# A nanobody against a Dyadobacter histidine phosphotransferase

Our target is a histidine phosphotransferase from Dyadobacter: MALNLNPALDLAYIDQAYGDDPVILYMIFDAFLSDSLPRWRALELALETDNKKEAASIVHGLKPSFTMAGLTGIRPRVEILERAIKDNETNDALMNMYVEINTDINVFLPILEEESARLKAM

Here is our starting nanobody, numbered straight along the chain rather than by an antibody scheme: QLQLVESGGGLVQAGGSMRLSCAASGSYILLAAGWHRQAPGKQRELVAAISGTSTNYDDSVKGRFTISRDNTKNTVYLQMNSLKVEDTAVYYCARIGVTTGESSYWGQGTQVTVSS

Here is the predicted structure of the unmutated complex.
């Protein structure tokens, strides 16, 4: 039985990966908000201080986090950012990629917060 | 450690123009930054912000002020045209956290005074 998840999430991936278990899902969404999002914020500082090695390490670890949370449309863009960092693309290019991805993440944050709270109350 | 230094303020006649600069220390790269102002007895208010290629302006300055950046110099600018007496304020530059939207690492401010 579908949990009536917000359709902005990749419902096909979520169903295949987790089924309709509200406990597993709210734990996945909470982990993204409490662990992955702070690491994404740490990437901002790494880019601002031109710490390419730290930036590459952070973004590499974050790739699966987007997929697991049902943000599968964001993952390919994070992969492009990782490659750009490793290829020493210009700071302007890296900055623009980070800001654009962050804008898309912000669309999902209230969705993840609302779904996590709703599922936890079930 | 990020330090922001504002410059370019001073006295200008109404209708005139002025450019403010905000230089970031070292090789620090400002992903997002903003200009705020505080008139005497008023709350500090955001005037203009830049994030990547996107810009945002307070309605009171839209069409007159332009925020821009020169990433080769790690400097953010505020071009102020058609200045009015009500633009008189201390102008502050701040880093804006891309993920939080919060302003931090405030500069010391630069006084802009518009005379009639």
């Amino acid at each position: 039985m579908a949990l009536n998840l917000n359709p902005a999430l990749d419902l096909a991936y979520i169903d295949q990966a987790y089924g309709d278990d509200p406990v597993i899902l709210y734990m996945i969404f909470d982990a993204f908000l409490s662990d992955s999002l702070p690491r994404w914020r740490a990437l901002e500082l790494a880019l601002e201080t031109d710490n390419k090695k730290e930036a590459a390490s952070i973004v590499h670890g974050l790739k699966p986090s987007f997929t697991m949370a049902g943000l599968t449309g964001i993952r390919p863009r994070v992969e492009i950012l990782e490659r750009a960092i490793k290829d020493n693309e210009t700071n302007d290019a890296l900055m623009n990629m980070y800001v654009e991805i962050n804008t898309d993440i912000n669309v999902f944050l209230p969705i993840l917060e609302e779904e996590s709270a709703r599922l936890k109350a079930m | 450690q990020l330090q922001l230094v504002e410059s370019g303020g001073g006295l200008v006649q109404a209708g005139g123009s002025m450019r403010l600069s905000c230089a970031a220390s070292g090789s620090y790269i400002l992903l997002a930054a903003g200009w705020h102002r505080q008139a005497p007895g008023k709350q500090r208010e955001l005037v203009a912000a830049i994030s990547g290629t996107s810009t945002n302006y307070d309605d009171s300055v839209k069409g007159r002020f332009t925020i821009s950046r020169d990433n080769t110099k790690n400097t953010v600018y505020l071009q102020m045209n058609s200045l009015k007496v009500e633009d008189t304020a201390v102008y502050y530059c701040a880093r804006i956290g891309v993920t939080t939207g919060e302003s931090s690492y405030w500069g010391q401010g630069t006084q802009v005074t518009v005379s009639s």

Every structure and every verdict on binding here comes from computation, and none from measurement.

## CDR3 and CDR1 at the target's glutamates

We begin with G97S in the nanobody's CDR3, where the glycine only grazes target E44. The G97S variant shows improved predicted binding. The serine forms a hydrogen bond to E44, which probably outweighs the packing lost by binder V98 and the backbone hydrogen bond lost by binder T99. This variant becomes our template, the best design so far, on which we make the next swap.

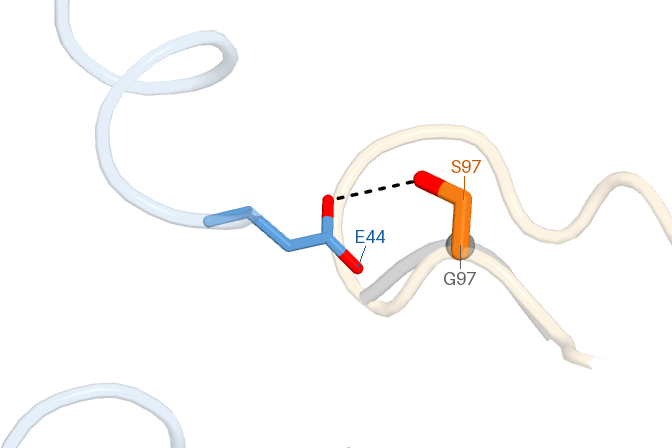
G97S beside target E44, with the old side chain in gray, the new one in orange and the target in blue. Here and below, any dashes link polar atoms that lie close in one sampled model; the text counts only contacts that most of the models share.

The next step is Y28N+T99I. Binder Y28, in CDR1, hydrogen-bonds to target E48 and rests against E48 and T49. Binder T99, in CDR3, hydrogen-bonds to target E44 and lies against target R41 and Y98. Next to the template, this variant is predicted to bind far worse. No reliable pose emerges, and with both hydroxyl groups gone at once, we cannot divide the blame.

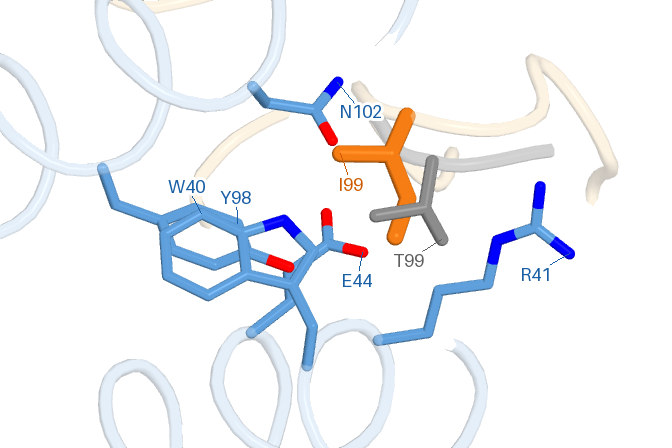
T99I among target W40, R41, E44, Y98 and N102.

Now take Y28F, which keeps the ring lying against target E48 and T49 and removes the hydroxyl bonded to E48. Computed affinity falls relative to the template. The phenylalanine still meets both residues, so the missing hydrogen bond is a plausible cause, though binder I29 and N71 also lose some packing. A new backbone bond from binder L31 to target E48 apparently does not compensate.

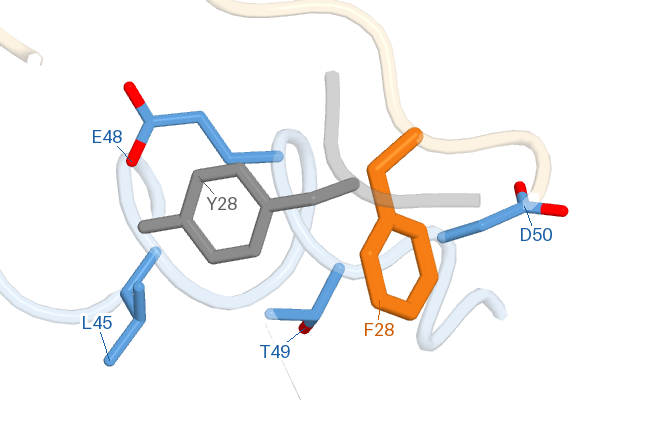
Y28F near target L45, E48, T49 and D50.

Back in CDR3, we try V98S. This valine sits against target E44 and Y98, while its backbone hydrogen-bonds to target E44 and N102. The V98S variant shows greatly reduced predicted binding. It cannot be placed on the target with confidence, but we can suspect that a small polar side chain covers the target's aromatic ring poorly.

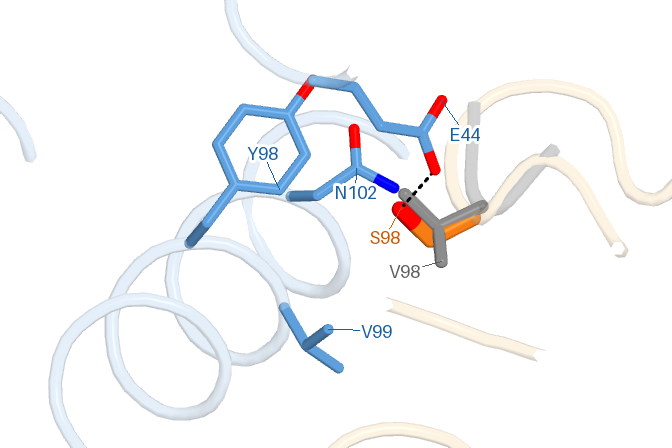
V98S with target E44, Y98, V99 and N102.

One position along, T99H puts an imidazole ring in place of the threonine that touches target R41 and Y98 and bonds to target E44. Compared with the template, this variant is expected to bind far worse. We have no dependable structure to inspect. Histidine can form hydrogen bonds too, but it may be too bulky to make one here.

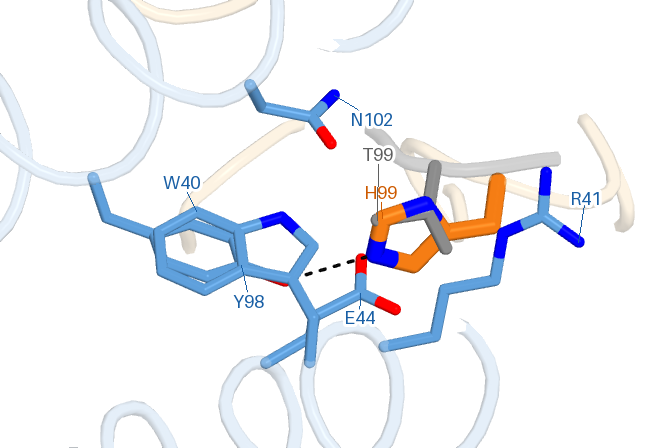
T99H and the surrounding target W40, R41, E44, Y98 and N102.

With I29R+S97H we change both loops. Binder I29 shares a backbone-to-backbone hydrogen bond with target E48 and contacts target E48, D50, N91 and M95, while binder S97 bonds to target E44. Modelled affinity falls steeply below the template's, and the pose is uncertain. Arginine might seem to suit an acidic surface, but either of these larger side chains could crowd the interface.

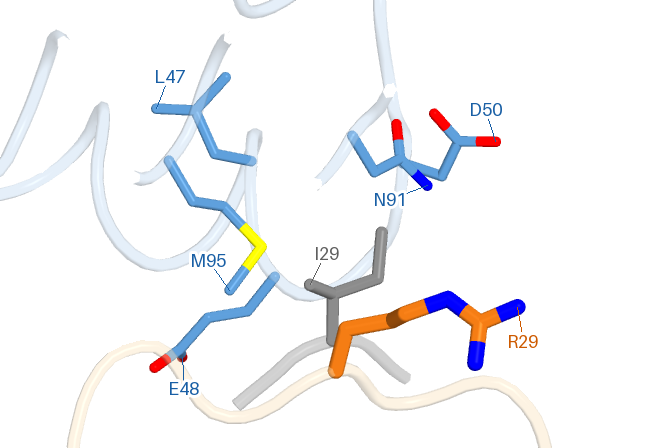
I29R beside target L47, E48, D50, N91 and M95.

## Around target M95 and Y98

Our next step is L31T+T53S. In CDR1, L31 nestles among target E44, E48, M95 and Y98, and in CDR2, T53 just brushes target N96. The variant shows much weaker predicted binding, with no trustworthy pose. Losing the leucine's hydrophobic bulk seems the likelier cause, although the pair does not isolate it.

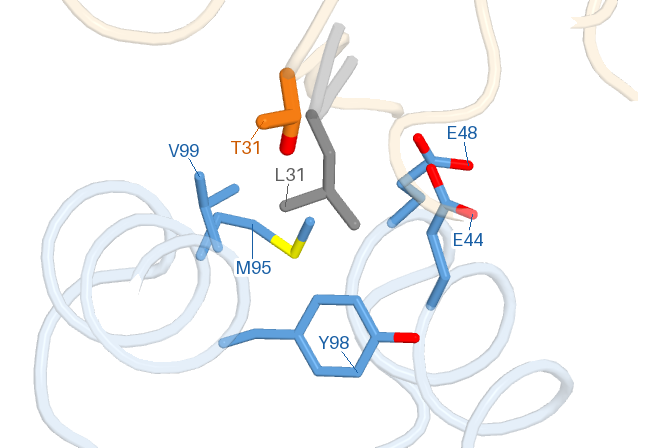
L31T among target E44, E48, M95, Y98 and V99.

T99V keeps nearly the same shape beside target R41 and Y98, with a methyl replacing the hydroxyl that bonds to target E44. Next to the template, the T99V variant is predicted to bind far worse. Even without a credible pose, the comparison is informative. So little else changes that the hydroxyl is probably what this site needs.

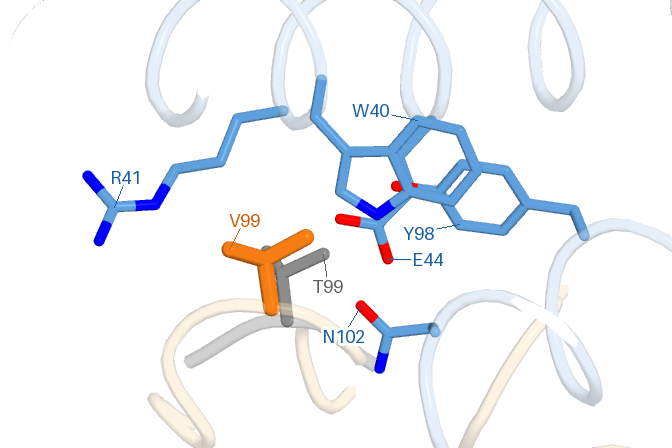
T99V near target W40, R41, E44, Y98 and N102.

Now consider Y28S+V98I. We shrink the tyrosine that bonds to target E48 and lies against E48 and T49, and we add a carbon to the valine touching target E44 and Y98. For this variant, predicted affinity rises, and both swaps enter the template.

Binder S28 hardly reaches the tyrosine's old partners, while I98 keeps the backbone bond to target E44 and the contact with target Y98. Binder I29 loses some packing, but L31 gains a backbone bond to target E48, and binder R95 and Y105 settle against target L45. The gain may come from this resettling, and we can credit neither swap alone.

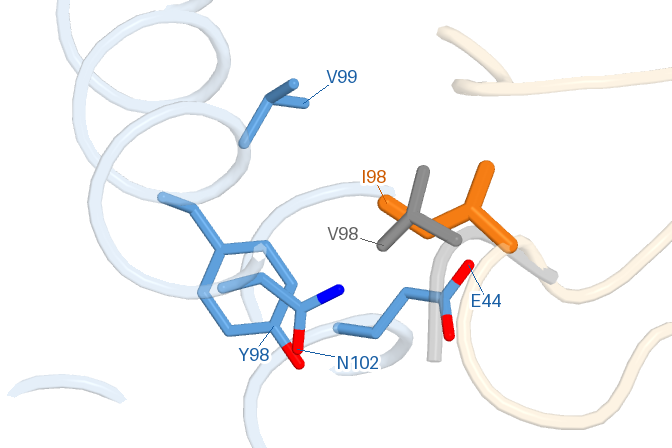
V98I beside target E44, Y98, V99 and N102.

On this template we try S28K+T99V. The serine lightly touches target E48 and T49, and the threonine still bonds to target E44 and meets target R41 and Y98. The variant shows sharply reduced binding in the prediction, which settles on no firm pose. T99V was damaging by itself and could account for this, so we learn little about the lysine.

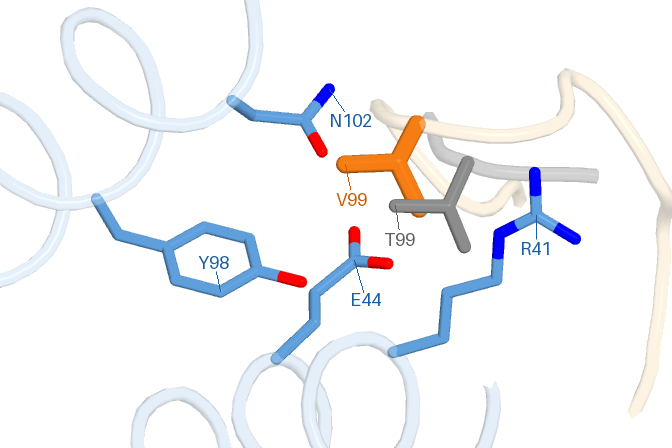
T99V with target R41, E44, Y98 and N102.

## From target E44 across to V99

S97G returns the serine bonded to target E44 to the glycine we started with. Against the template, this variant is expected to bind far worse, and its placement is unresolved. Losing the hydrogen bond and loosening the loop are both plausible reasons. Our starting nanobody did have a modelled interface with glycine here, so the size of the penalty may depend on the other swaps.

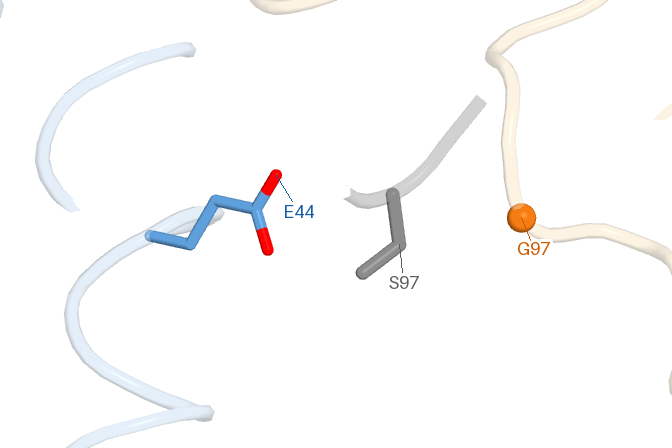
S97G near target E44, with the variant laid onto the earlier design's pose.

Next comes I98M, at the isoleucine that leans on target Y98 and bonds through its backbone to target E44. Computed affinity drops relative to the template. Methionine keeps the backbone bond but touches target V99 instead of Y98. A compact, branched side chain may fit against that ring better than a long, flexible one.

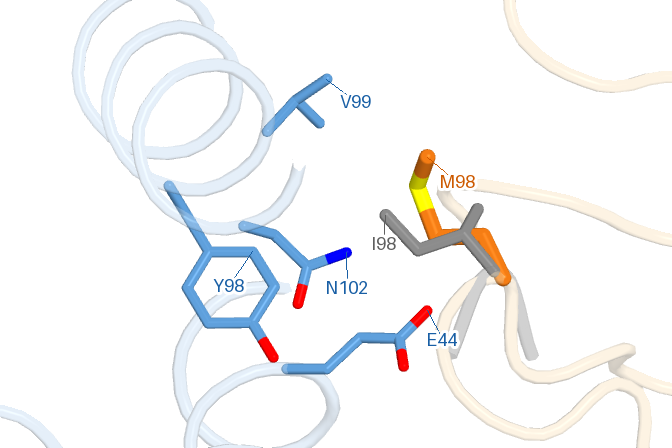
I98M among target E44, Y98, V99 and N102.

In CDR1 we try L31Y. The leucine contacts target E44, E48, M95 and Y98, with a backbone hydrogen bond to E48. The L31Y variant shows stronger predicted binding and becomes the template.

The tyrosine lies against target M95 and V99, giving up the leucine's other contacts. Meanwhile, binder S27 gains a backbone hydrogen bond to target N91, and binder I29 meets target N91 and D92. The broad ring probably suits the hydrophobic patch, and it may help seat the rest of the loop along that helix.

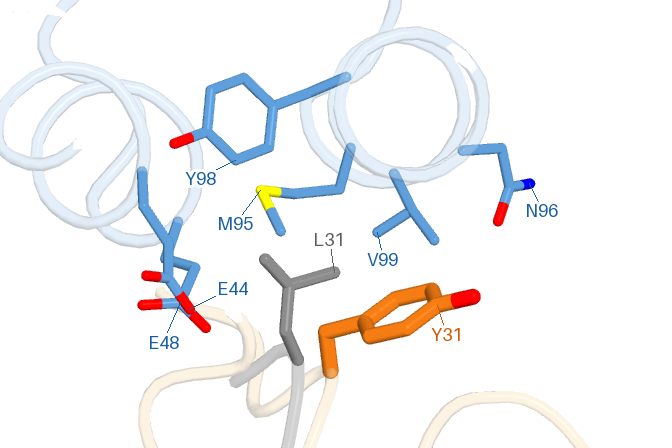
L31Y with target E44, E48, M95, N96, Y98 and V99.

## Both loops along the target's helices

I29N+S97Y changes two contacts together. Binder I29 rests on target N91, D92 and M95 and bonds backbone to backbone with target E48, while binder S97 bonds to target E44. Next to the template, this variant is predicted to bind far worse.

The asparagine keeps the backbone link and adds a hydrogen bond to the backbone of target E48, but of its packing partners only N91 remains. The tyrosine touches target E44 without bonding to it. Binder S27 also loses its bond, and binder R95 and Y105 come away from target L45. Either lost hydrophobic cover or the missing serine bond could be responsible.

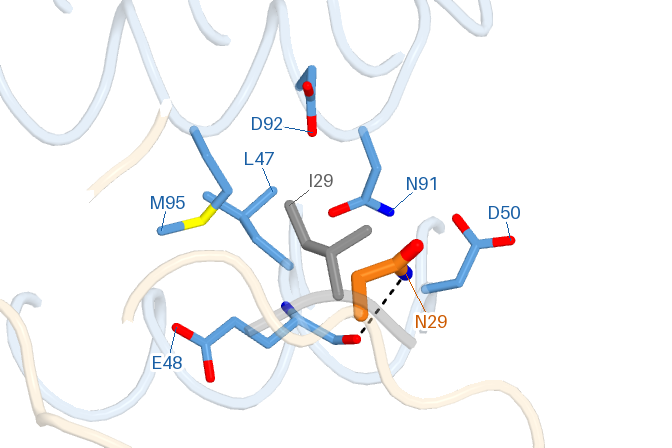
I29N near target L47, E48, D50, N91, D92 and M95.

T99A trims the threonine that bonds to target E44 and lies against target R41 and Y98. Predicted affinity falls relative to the template. Alanine still reaches R41 and gains a backbone bond to E44, but the side-chain bond and the Y98 contact go, as do some CDR1 contacts. Again the hydroxyl seems to matter. Alanine's small size may explain why it costs less than the bulkier replacements did on earlier templates.

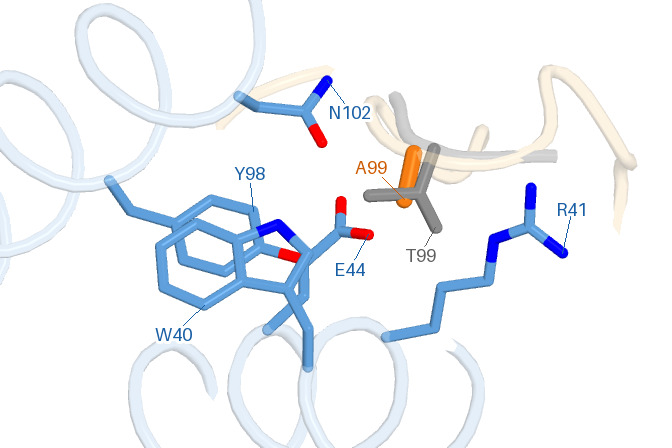
T99A beside target W40, R41, E44, Y98 and N102.

With I98N, an amide replaces the isoleucine, which in this template contacts target E44, Y98, V99 and N102 and retains its backbone bond to E44. The I98N variant shows reduced predicted binding. Asparagine adds a side-chain hydrogen bond to target E44, yet its packing shrinks to target V99 alone, and binder S27 and N71 lose their hydrogen bonds. One new polar contact apparently cannot repay those losses.

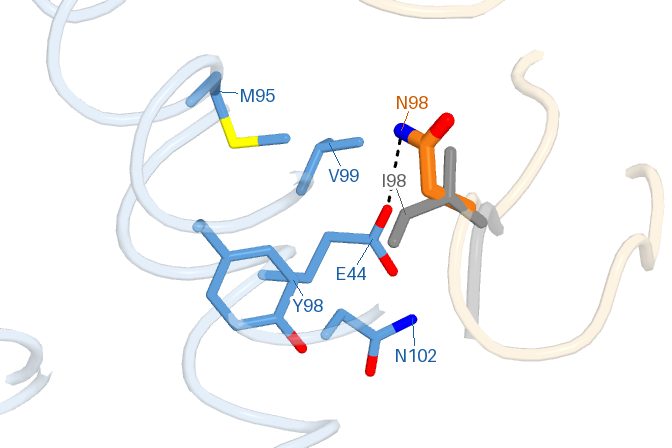
I98N among target E44, M95, Y98, V99 and N102.

## The interface as a whole

Our best design carries Y28S+L31Y+G97S+V98I. It is predicted to bind far better than the start, with moderate confidence in the modelled interface.

Here is its sequence: QLQLVESGGGLVQAGGSMRLSCAASGSSILYAAGWHRQAPGKQRELVAAISGTSTNYDDSVKGRFTISRDNTKNTVYLQMNSLKVEDTAVYYCARISITTGESSYWGQGTQVTVSS

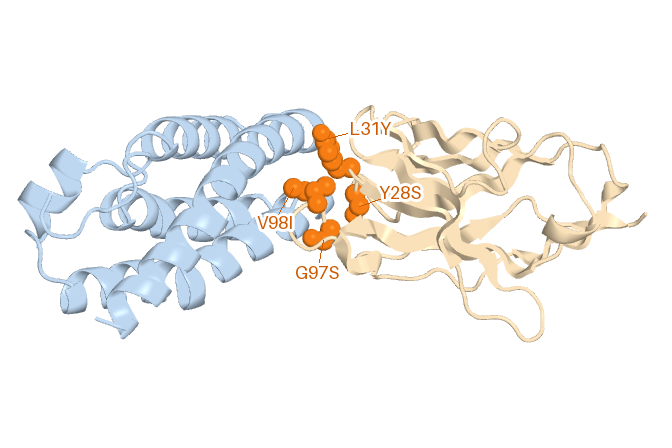
The whole final complex, with the target in pale blue, the binder in pale orange and the side chains that differ from the start as orange spheres.

So what does this target want? In CDR3, the predictions favor small hydroxyl-bearing residues, serine at 97 and threonine at 99, both hydrogen-bonding to target E44. Between them, they favor a branched hydrophobic residue at 98, against target Y98. Binder R95 forms salt bridges with target E44 and E48, and framework N71 bonds to target D92, although no step tests either position.

In CDR1, the predictions favor tyrosine at 31, over target M95 and V99. Isoleucine at 29 looks worth keeping, but we only see it replaced alongside another swap. Position 28 can be as small as serine, at least together with binder I98.

They disfavor removing the hydroxyl at binder 97 or 99, placing a polar or long, flexible side chain at 98, and probably adding bulk at 97 or 99. They also caution against buying an extra hydrogen bond at the price of hydrophobic packing.